The target was a DUF2750 domain-containing protein, with the sequence: MSNKKVENILNLKASDRYAYLVRKVADFEQLFLISDKNGNYVTCGTEETKCIPVWPELDFAREFLNSDWRDFNVVMIELNIFLDWLDRLEMEGYFIGGFPNREFNAIVVKPNEMKSHLIFECSQYE

The starting minibinder had the sequence: GYTVTITITIFNGRLFVFVLVRPDDPALGLPFMWFIREPAADDAEVTVTVTIDKDGDVTVKVEVKN

Predicted starting complex, target first:
Amino acid sequence: MSNKKVENILNLKASDRYAYLVRKVADFEQLFLISDKNGNYVTCGTEETKCIPVWPELDFAREFLNSDWRDFNVVMIELNIFLDWLDRLEMEGYFIGGFPNREFNAIVVKPNEMKSHLIFECSQYE
Amino acid sequence: GYTVTITITIFNGRLFVFVLVRPDDPALGLPFMWFIREPAADDAEVTVTVTIDKDGDVTVKVEVKN
């Protein structure tokens, strides 16, 4: 992926980055999140709004990691596994942060809402 | 309207800011978050400004004076 493409996509507003995320996850059937050294997935937000950040491609997740996030690892998850996981995340009260950028912002979505968006996007490819 | 939640924590030389903007009517759109973690003095002055324009677009500005 060219550096110019990466910059253009990261400069999109949060709603457009979320739309990009849904399309790429449906197309490539994988996405990325971050974990700590113990294998626990990393969240952002507060106790009342526990949010799991996700990215469509490895390079975007790596761009998010800086000196304060350097100790975390990027983890790939396959779409079918993620869709099942969203059901559990919904029951546990988590939210999903869709494609944070270098300015640390993102659309927040409930797991069951994101699952619906992904299923709809997948249906358009038959 | 909107409900804006701002959480600011300074602990062990690190600043954490979390901003959540939720439309009061869910039909108006999905919530938006903004967050940072960065080094800061324990006695830093932190100013957070949240702007929501007529289209619902959110801008967050954080100023830190150590």

All structures and binding outcomes here are computed predictions, with no laboratory measurements behind them.

## Mutant 1: P31V

Binder P31, in the loop before strand 3, lay against target V108 and shared a backbone hydrogen bond with it. With valine there, the design ranked far lower than the start, which remained the best design so far. No reliable binding pose emerged, perhaps because proline's ring had held the loop in shape.

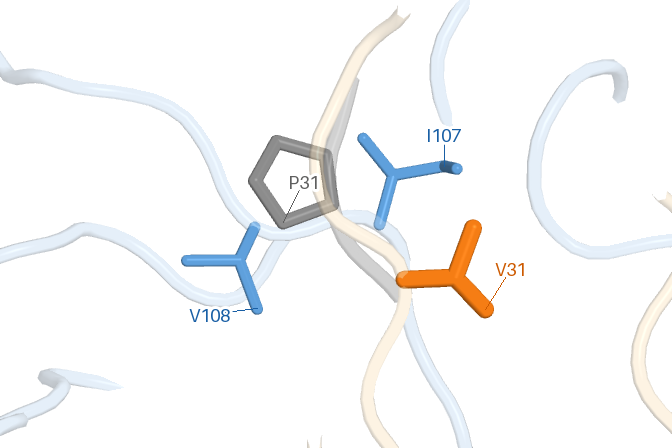
P31V laid onto the earlier design's pose near target I107 and V108, with the old side chain gray, the new one orange and target residues blue. In every panel, a dashed line is a polar contact in that particular model; the description keeps to bonds found in a majority of the models.

## Mutant 2: P31F

Phenylalanine replaced the same proline beside target V108. This was predicted to diminish binding sharply. The binder could not be placed with confidence, suggesting that extra hydrophobic surface was no substitute for a constrained backbone.

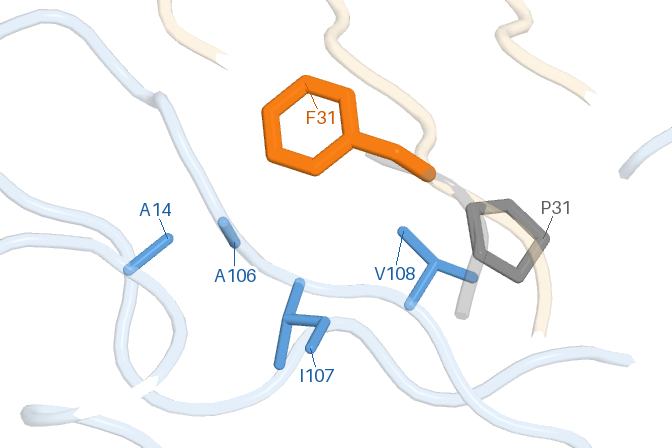
P31F with target A14, A106, I107 and V108.

## Mutant 3: E38N

E38N removed a negative charge from binder strand 3, at a position with no consistent target contact. The mutation was predicted to be strongly deleterious. It left the pose uncertain, a result the contacts did not explain.

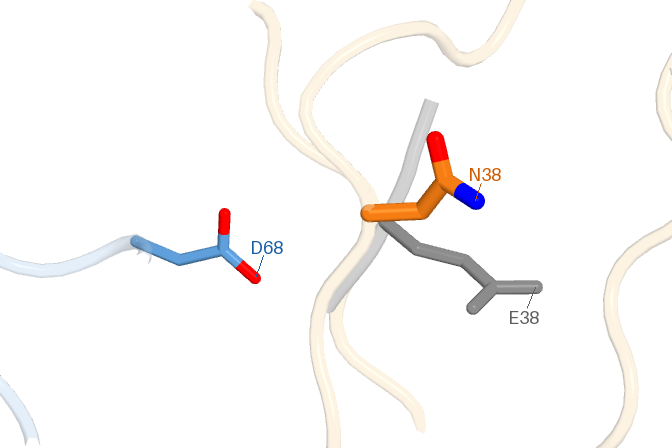
E38N with target D68.

## Mutant 4: R14K

On binder strand 2, R14 had no lasting contact with the target and was exchanged for lysine. The change was predicted to be neutral and was not kept. Lysine found no regular partner either, and it preserved the positive charge, which may be why little changed.

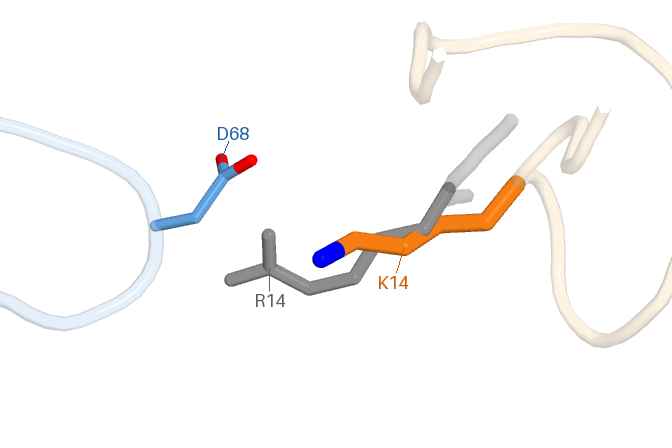
R14K with target D68.

## Mutant 5: M33R

Arginine replaced binder M33, a strand 3 residue that nestled among target C44, C51, A106 and V108 and paired its backbone with A106. The mutant ranked far below the start. No dependable pose was found, probably because this largely nonpolar pocket could not compensate for burying a charge.

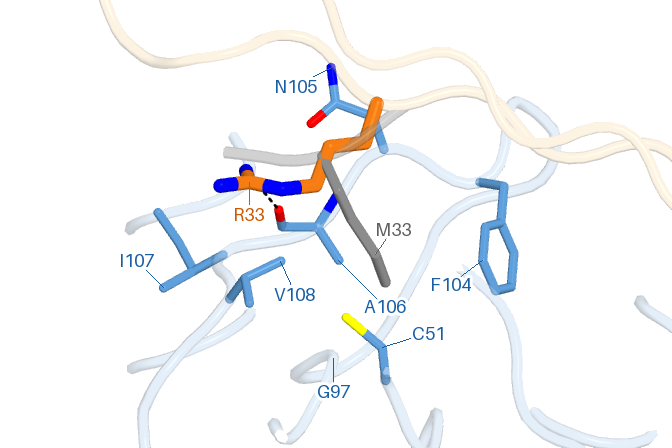
M33R with target C51, G97 and F104 through V108.

## Mutant 6: L30E/F32L

This pair put a charge at binder loop residue L30, which touched target I107, and removed the ring of binder F32, which met target A14 and N105. A weaker binder than the start was expected. Its placement was unresolved. Glutamate may have suited the nonpolar I107 poorly, but neither mutation was tested alone.

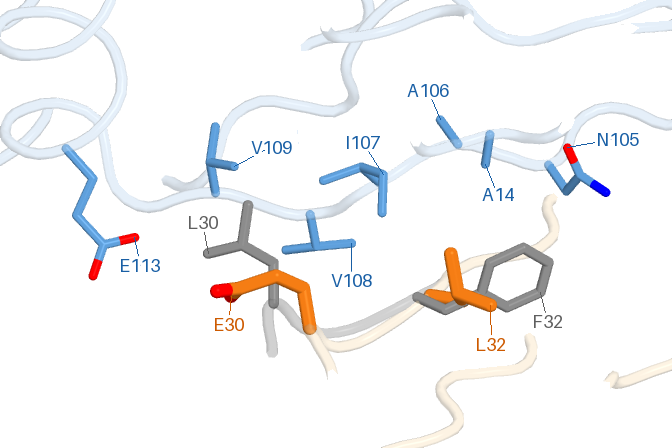
L30E/F32L with target A14, N105 through V109, and E113.

## Mutant 7: R14A/E38D

Binder R14 was cut back to alanine and E38 shortened to aspartate; neither had steadily engaged the target. Together they were predicted to diminish binding greatly. There was no convincing pose, and the original contacts offered no explanation or way to separate the two effects.

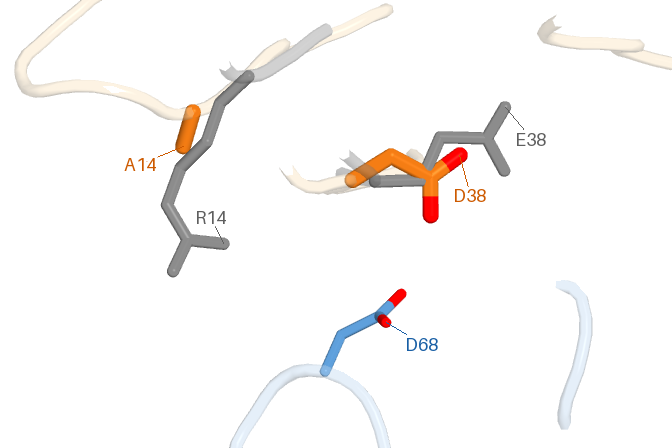
R14A/E38D with target D68.

## Mutant 8: L20E

Binder L20, on strand 2, only grazed target T49 and V108 before it became glutamate. The mutant ranked much lower than the start. Its pose was undefined, and a plausible cause was the cost of putting a carboxylate near nonpolar surface, whether the target's or the binder's own.

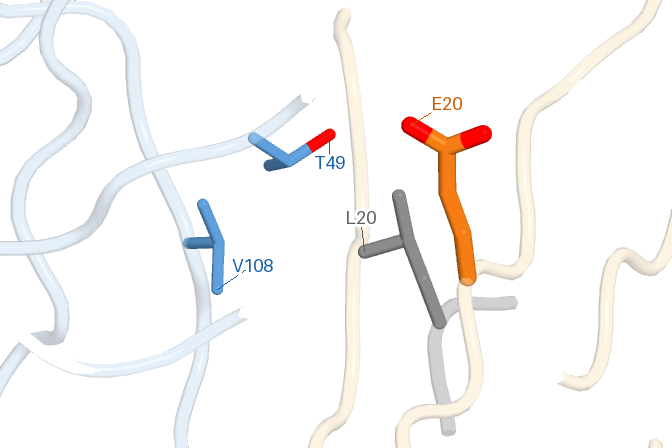
L20E with target T49 and V108.

## Mutant 9: F16Q

The ring of binder F16, on strand 2, rested on G45 in a target loop. Replacing it with glutamine was predicted to be highly deleterious. The complex could not be modelled confidently, possibly because the neutral amide gave up the ring's contact and offered nothing in return.

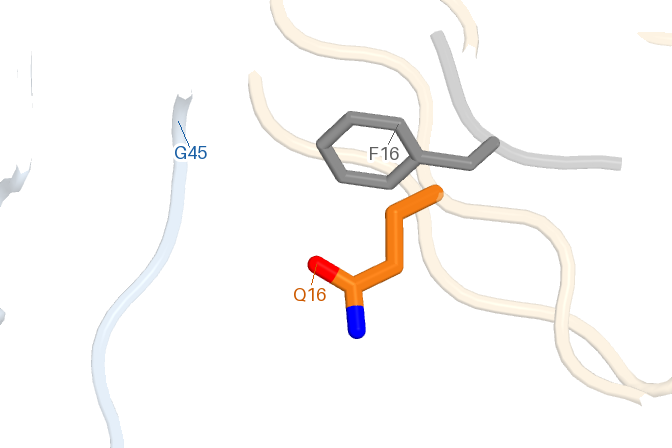
F16Q with target G45.

## Mutant 10: F16K

Lysine next took the place of the same ring over target G45. It was predicted to boost binding greatly, and the F16K mutant became the best design so far.

K16 itself held no steady target contact, but the interface shifted. Binder F32 traded target N105 for I107, and binder F35 reached target G45. Binder M33 gained a backbone hydrogen bond to target N105 while losing touch with C44. Given the glutamine result, removing the ring was not enough. The positive charge may have helped through longer-range attraction to acidic residues such as target D68.

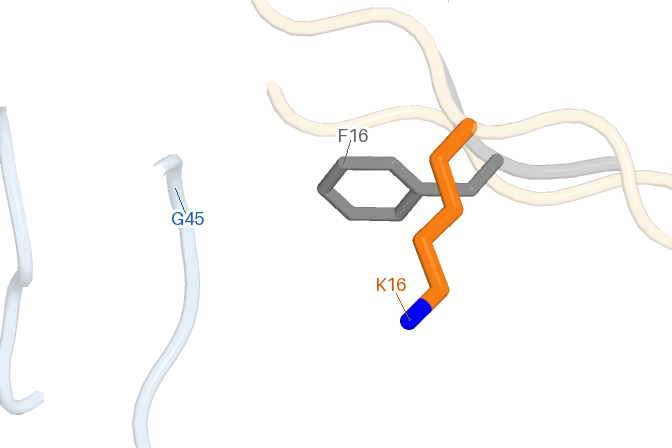
F16K with target G45.

## Mutant 11: F32E

In the F16K design, binder F32 at the start of strand 3 leaned on target I107. Glutamate at this position ranked higher, making F16K/F32E the best design so far.

E32 lay against target A14 and N105 and hydrogen-bonded to N105, while binder M33 picked up contacts with target C44 and C51. A carboxylate can accept hydrogen bonds that a phenyl ring cannot, so it likely suited this partly polar spot and may have helped seat the neighboring methionine.

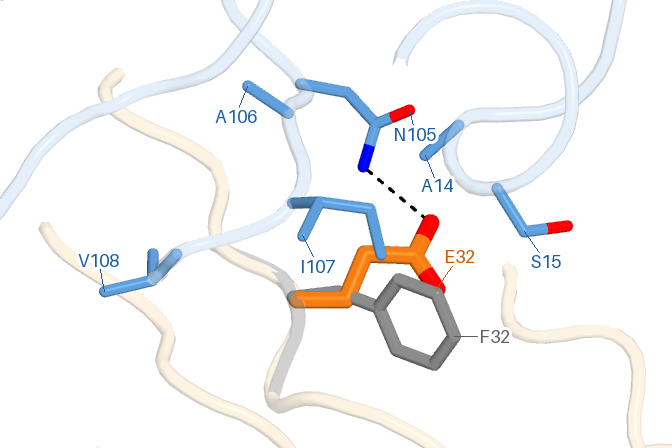
F32E with target A14, S15 and N105 through V108.

## Mutant 12: L20I/L30V

Two binder leucines became beta-branched residues: L20, now against target V108, and L30, against target I107 and V109. The result was expected to be a much weaker binder than F16K/F32E. I20 met target T49 instead of V108, V30 kept only I107, and binder E32 lost its packing against target N105. Branching near the backbone may have disturbed the fit along the target strand, though either mutation could have been responsible.

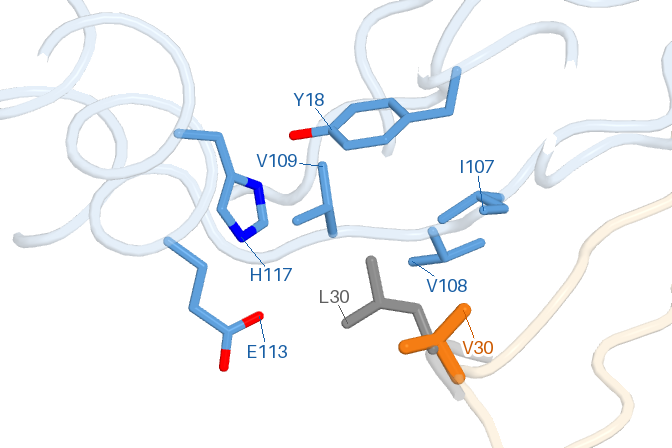
L30V with target Y18, I107 through V109, E113 and H117.

## Mutant 13: F35R

Arginine was substituted for binder F35, a strand 3 residue that contacted target C44, G45 and F104 and paired its backbone with F104. The mutant fell far below the best design so far in rank. It had no trustworthy pose, consistent with this patch preferring an aromatic ring to a flexible, charged chain.

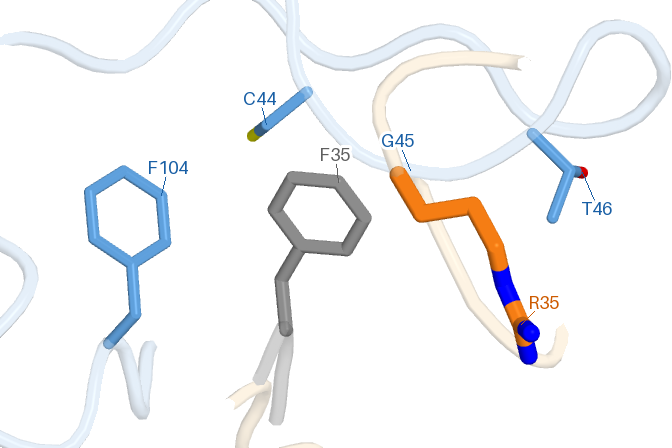
F35R laid onto the earlier design's pose, with target C44, G45, T46 and F104.

## Mutant 14: P31F

P31F was tried in the F16K/F32E background, where the proline's contact was a backbone hydrogen bond with target V108. It was predicted to diminish binding. Phenylalanine retained that bond and added packing against V108, so the contacts did not account for the decline. Loss of proline's rigidity remained a plausible cause.

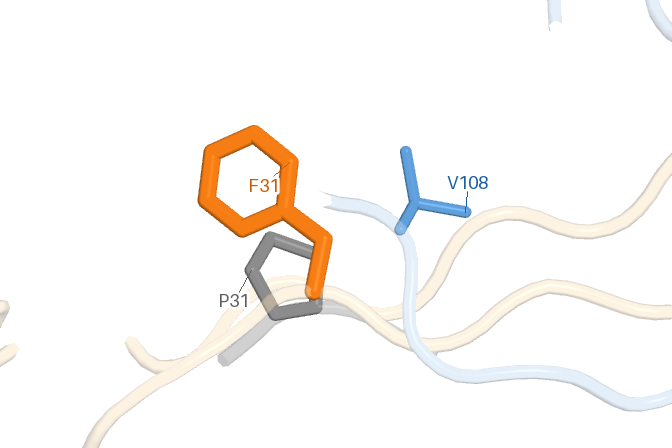
P31F with target V108.

## Mutant 15: L30F/F35L

Binder L30, beside target I107 and V109, gained a ring, while binder F35, against target C44, G45 and F104, lost one. The combination ranked lower than F16K/F32E. F30 kept both partners and also reached target H117. L35 held its backbone bond and contact with F104 but let go of C44 and G45. The losses at position 35 may have outweighed the added contact, although the effects were not isolated.

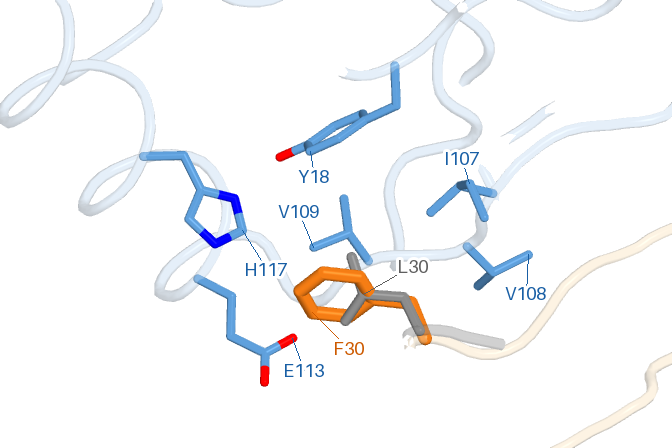
L30F with target Y18, I107 through V109, E113 and H117.

## Mutant 16: M33F

Binder M33 occupied the pocket formed by target C44, C51, F104, A106 and V108, with its backbone hydrogen-bonded to N105 and A106. Phenylalanine here was predicted to be severely deleterious.

The ring preserved those contacts and reached target G97, but binder L20 and E32 lost their packing against target V108 and N105, respectively. The bulky, rigid ring probably pushed neighboring parts of the interface apart, whereas methionine could bend to fit.

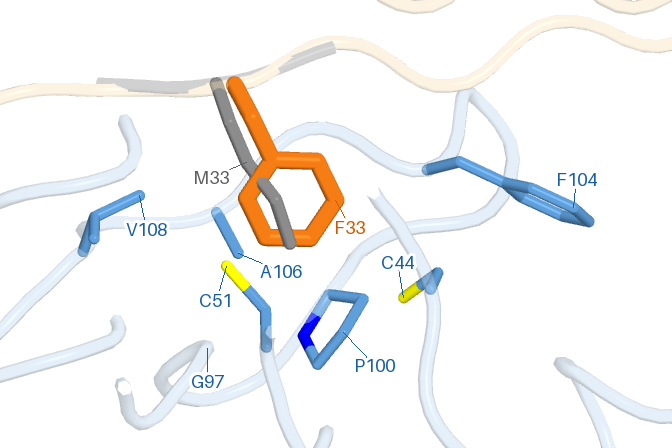
M33F with target C44, C51, G97, P100, F104, A106 and V108.

## Mutant 17: T7W/L30A

Binder T7, on strand 1 against target T46, was enlarged to tryptophan, and binder L30, against target I107 and V109, was trimmed to alanine. This mutant was expected to be a stronger binder, and both mutations joined F16K/F32E in the best design so far.

W7 still touched T46, and A30 kept only I107. New contacts appeared along a target loop: binder R14 hydrogen-bonded to S67, binder K16 formed a salt bridge with D68, and binder F35 met W69. Binder E32 lost its packing against target N105. The pair may have let the binder settle toward that loop, but neither mutation could be credited alone.

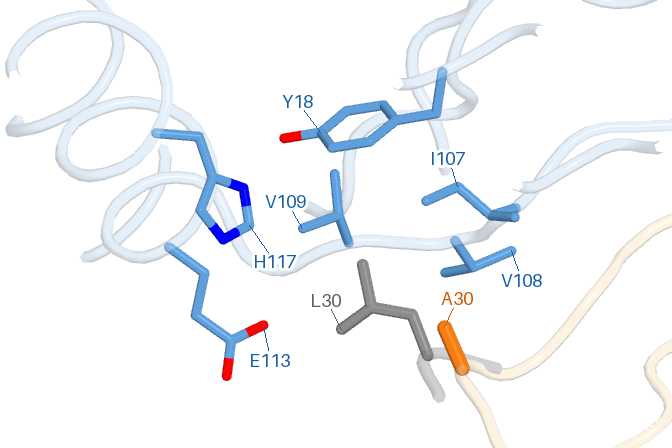
L30A with target Y18, I107 through V109, E113 and H117.

## Mutant 18: F35L/R37K

Leucine and lysine replaced F35 and R37 on binder strand 3. F35 had contacted target C44, W69 and F104. R37 had hydrogen-bonded to target N66 and the backbones of F64 and N66, formed a salt bridge with D68 and rested against W69. The double mutant ranked far below the best design so far.

L35 retained packing only with F104, and its backbone bond moved from target F104 to E103. K37 kept just the salt bridge. Lysine cannot reproduce arginine's broad array of hydrogen-bond donors, and leucine covers less surface than phenylalanine, so both may have contributed.

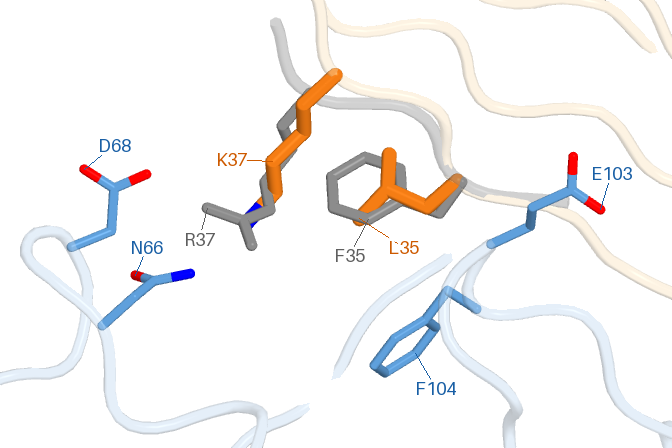
F35L/R37K, with the old binder laid onto the new pose, near target N66, D68, E103 and F104.

## Mutant 19: P31F

With T7W/L30A also in place, phenylalanine again replaced binder P31, whose backbone was bonded to target V108. A large loss of binding was predicted, and the mutation was not kept.

F31 maintained the bond and lay against target F95 and V108, and binder F35 gained a backbone bond with target E103. However, binder R14, K16 and L20 lost their respective contacts with target S67, D68 and V108. Replacing the proline may have reshaped the loop and shifted the binder, gaining local contacts at the expense of others.

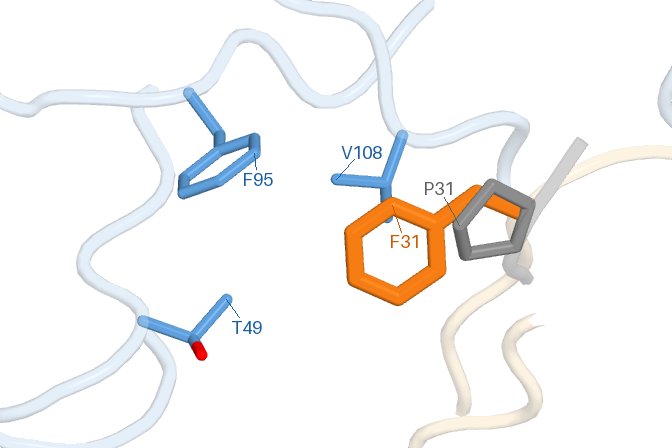
P31F with target T49, F95 and V108.

## The final design and the target's preferences

The best design overall, T7W/F16K/L30A/F32E, ranked far higher than the start and had a confidently predicted interface. Its sequence was: GYTVTIWITIFNGRLKVFVLVRPDDPALGAPEMWFIREPAADDAEVTVTVTIDKDGDVTVKVEVKN

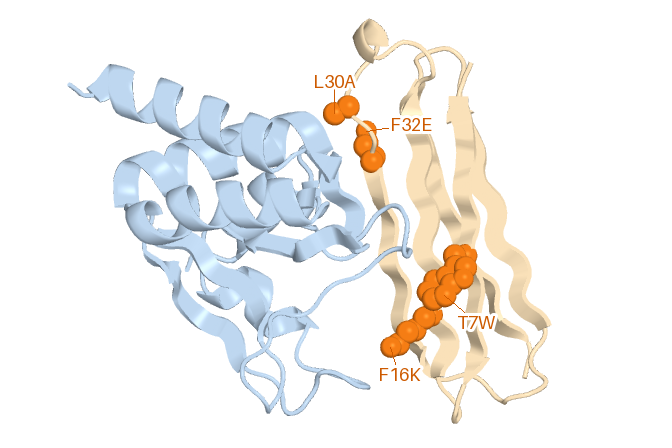
The whole final complex, with the target pale blue, the binder pale orange and side chains that differ from the start as orange spheres.

The predictions favored a binder whose strand 3 and preceding loop paired with the target's F104–V108 strand, through the backbones of binder P31, M33 and F35. Proline was preferred at 31, flexible methionine in the nonpolar pocket at 33, and phenylalanine at 35 against target C44, W69 and F104. Between them, glutamate at 32 hydrogen-bonded to target N105, which binder W34, never varied, also touched.

Toward the target's F64–W69 stretch, the predictions favored positively charged hydrogen-bond donors: arginine at binder 37, lysine at 16 and arginine at 14, where lysine was neutral in the starting background. Binder W7, F18, L20 and A30 supplied further packing, although F18 was never mutated and W7 and A30 were supported only as a pair.

The predictions disfavored replacing binder P31, putting arginine at 33 or 35, a ring at 33, glutamate at 20 or glutamine at 16. Both mutants carrying F35L ranked lower, as did both that altered E38, despite its lack of steady target contact. Added contacts from a larger side chain were a poor guide to rank, especially when contacts elsewhere in the interface were lost.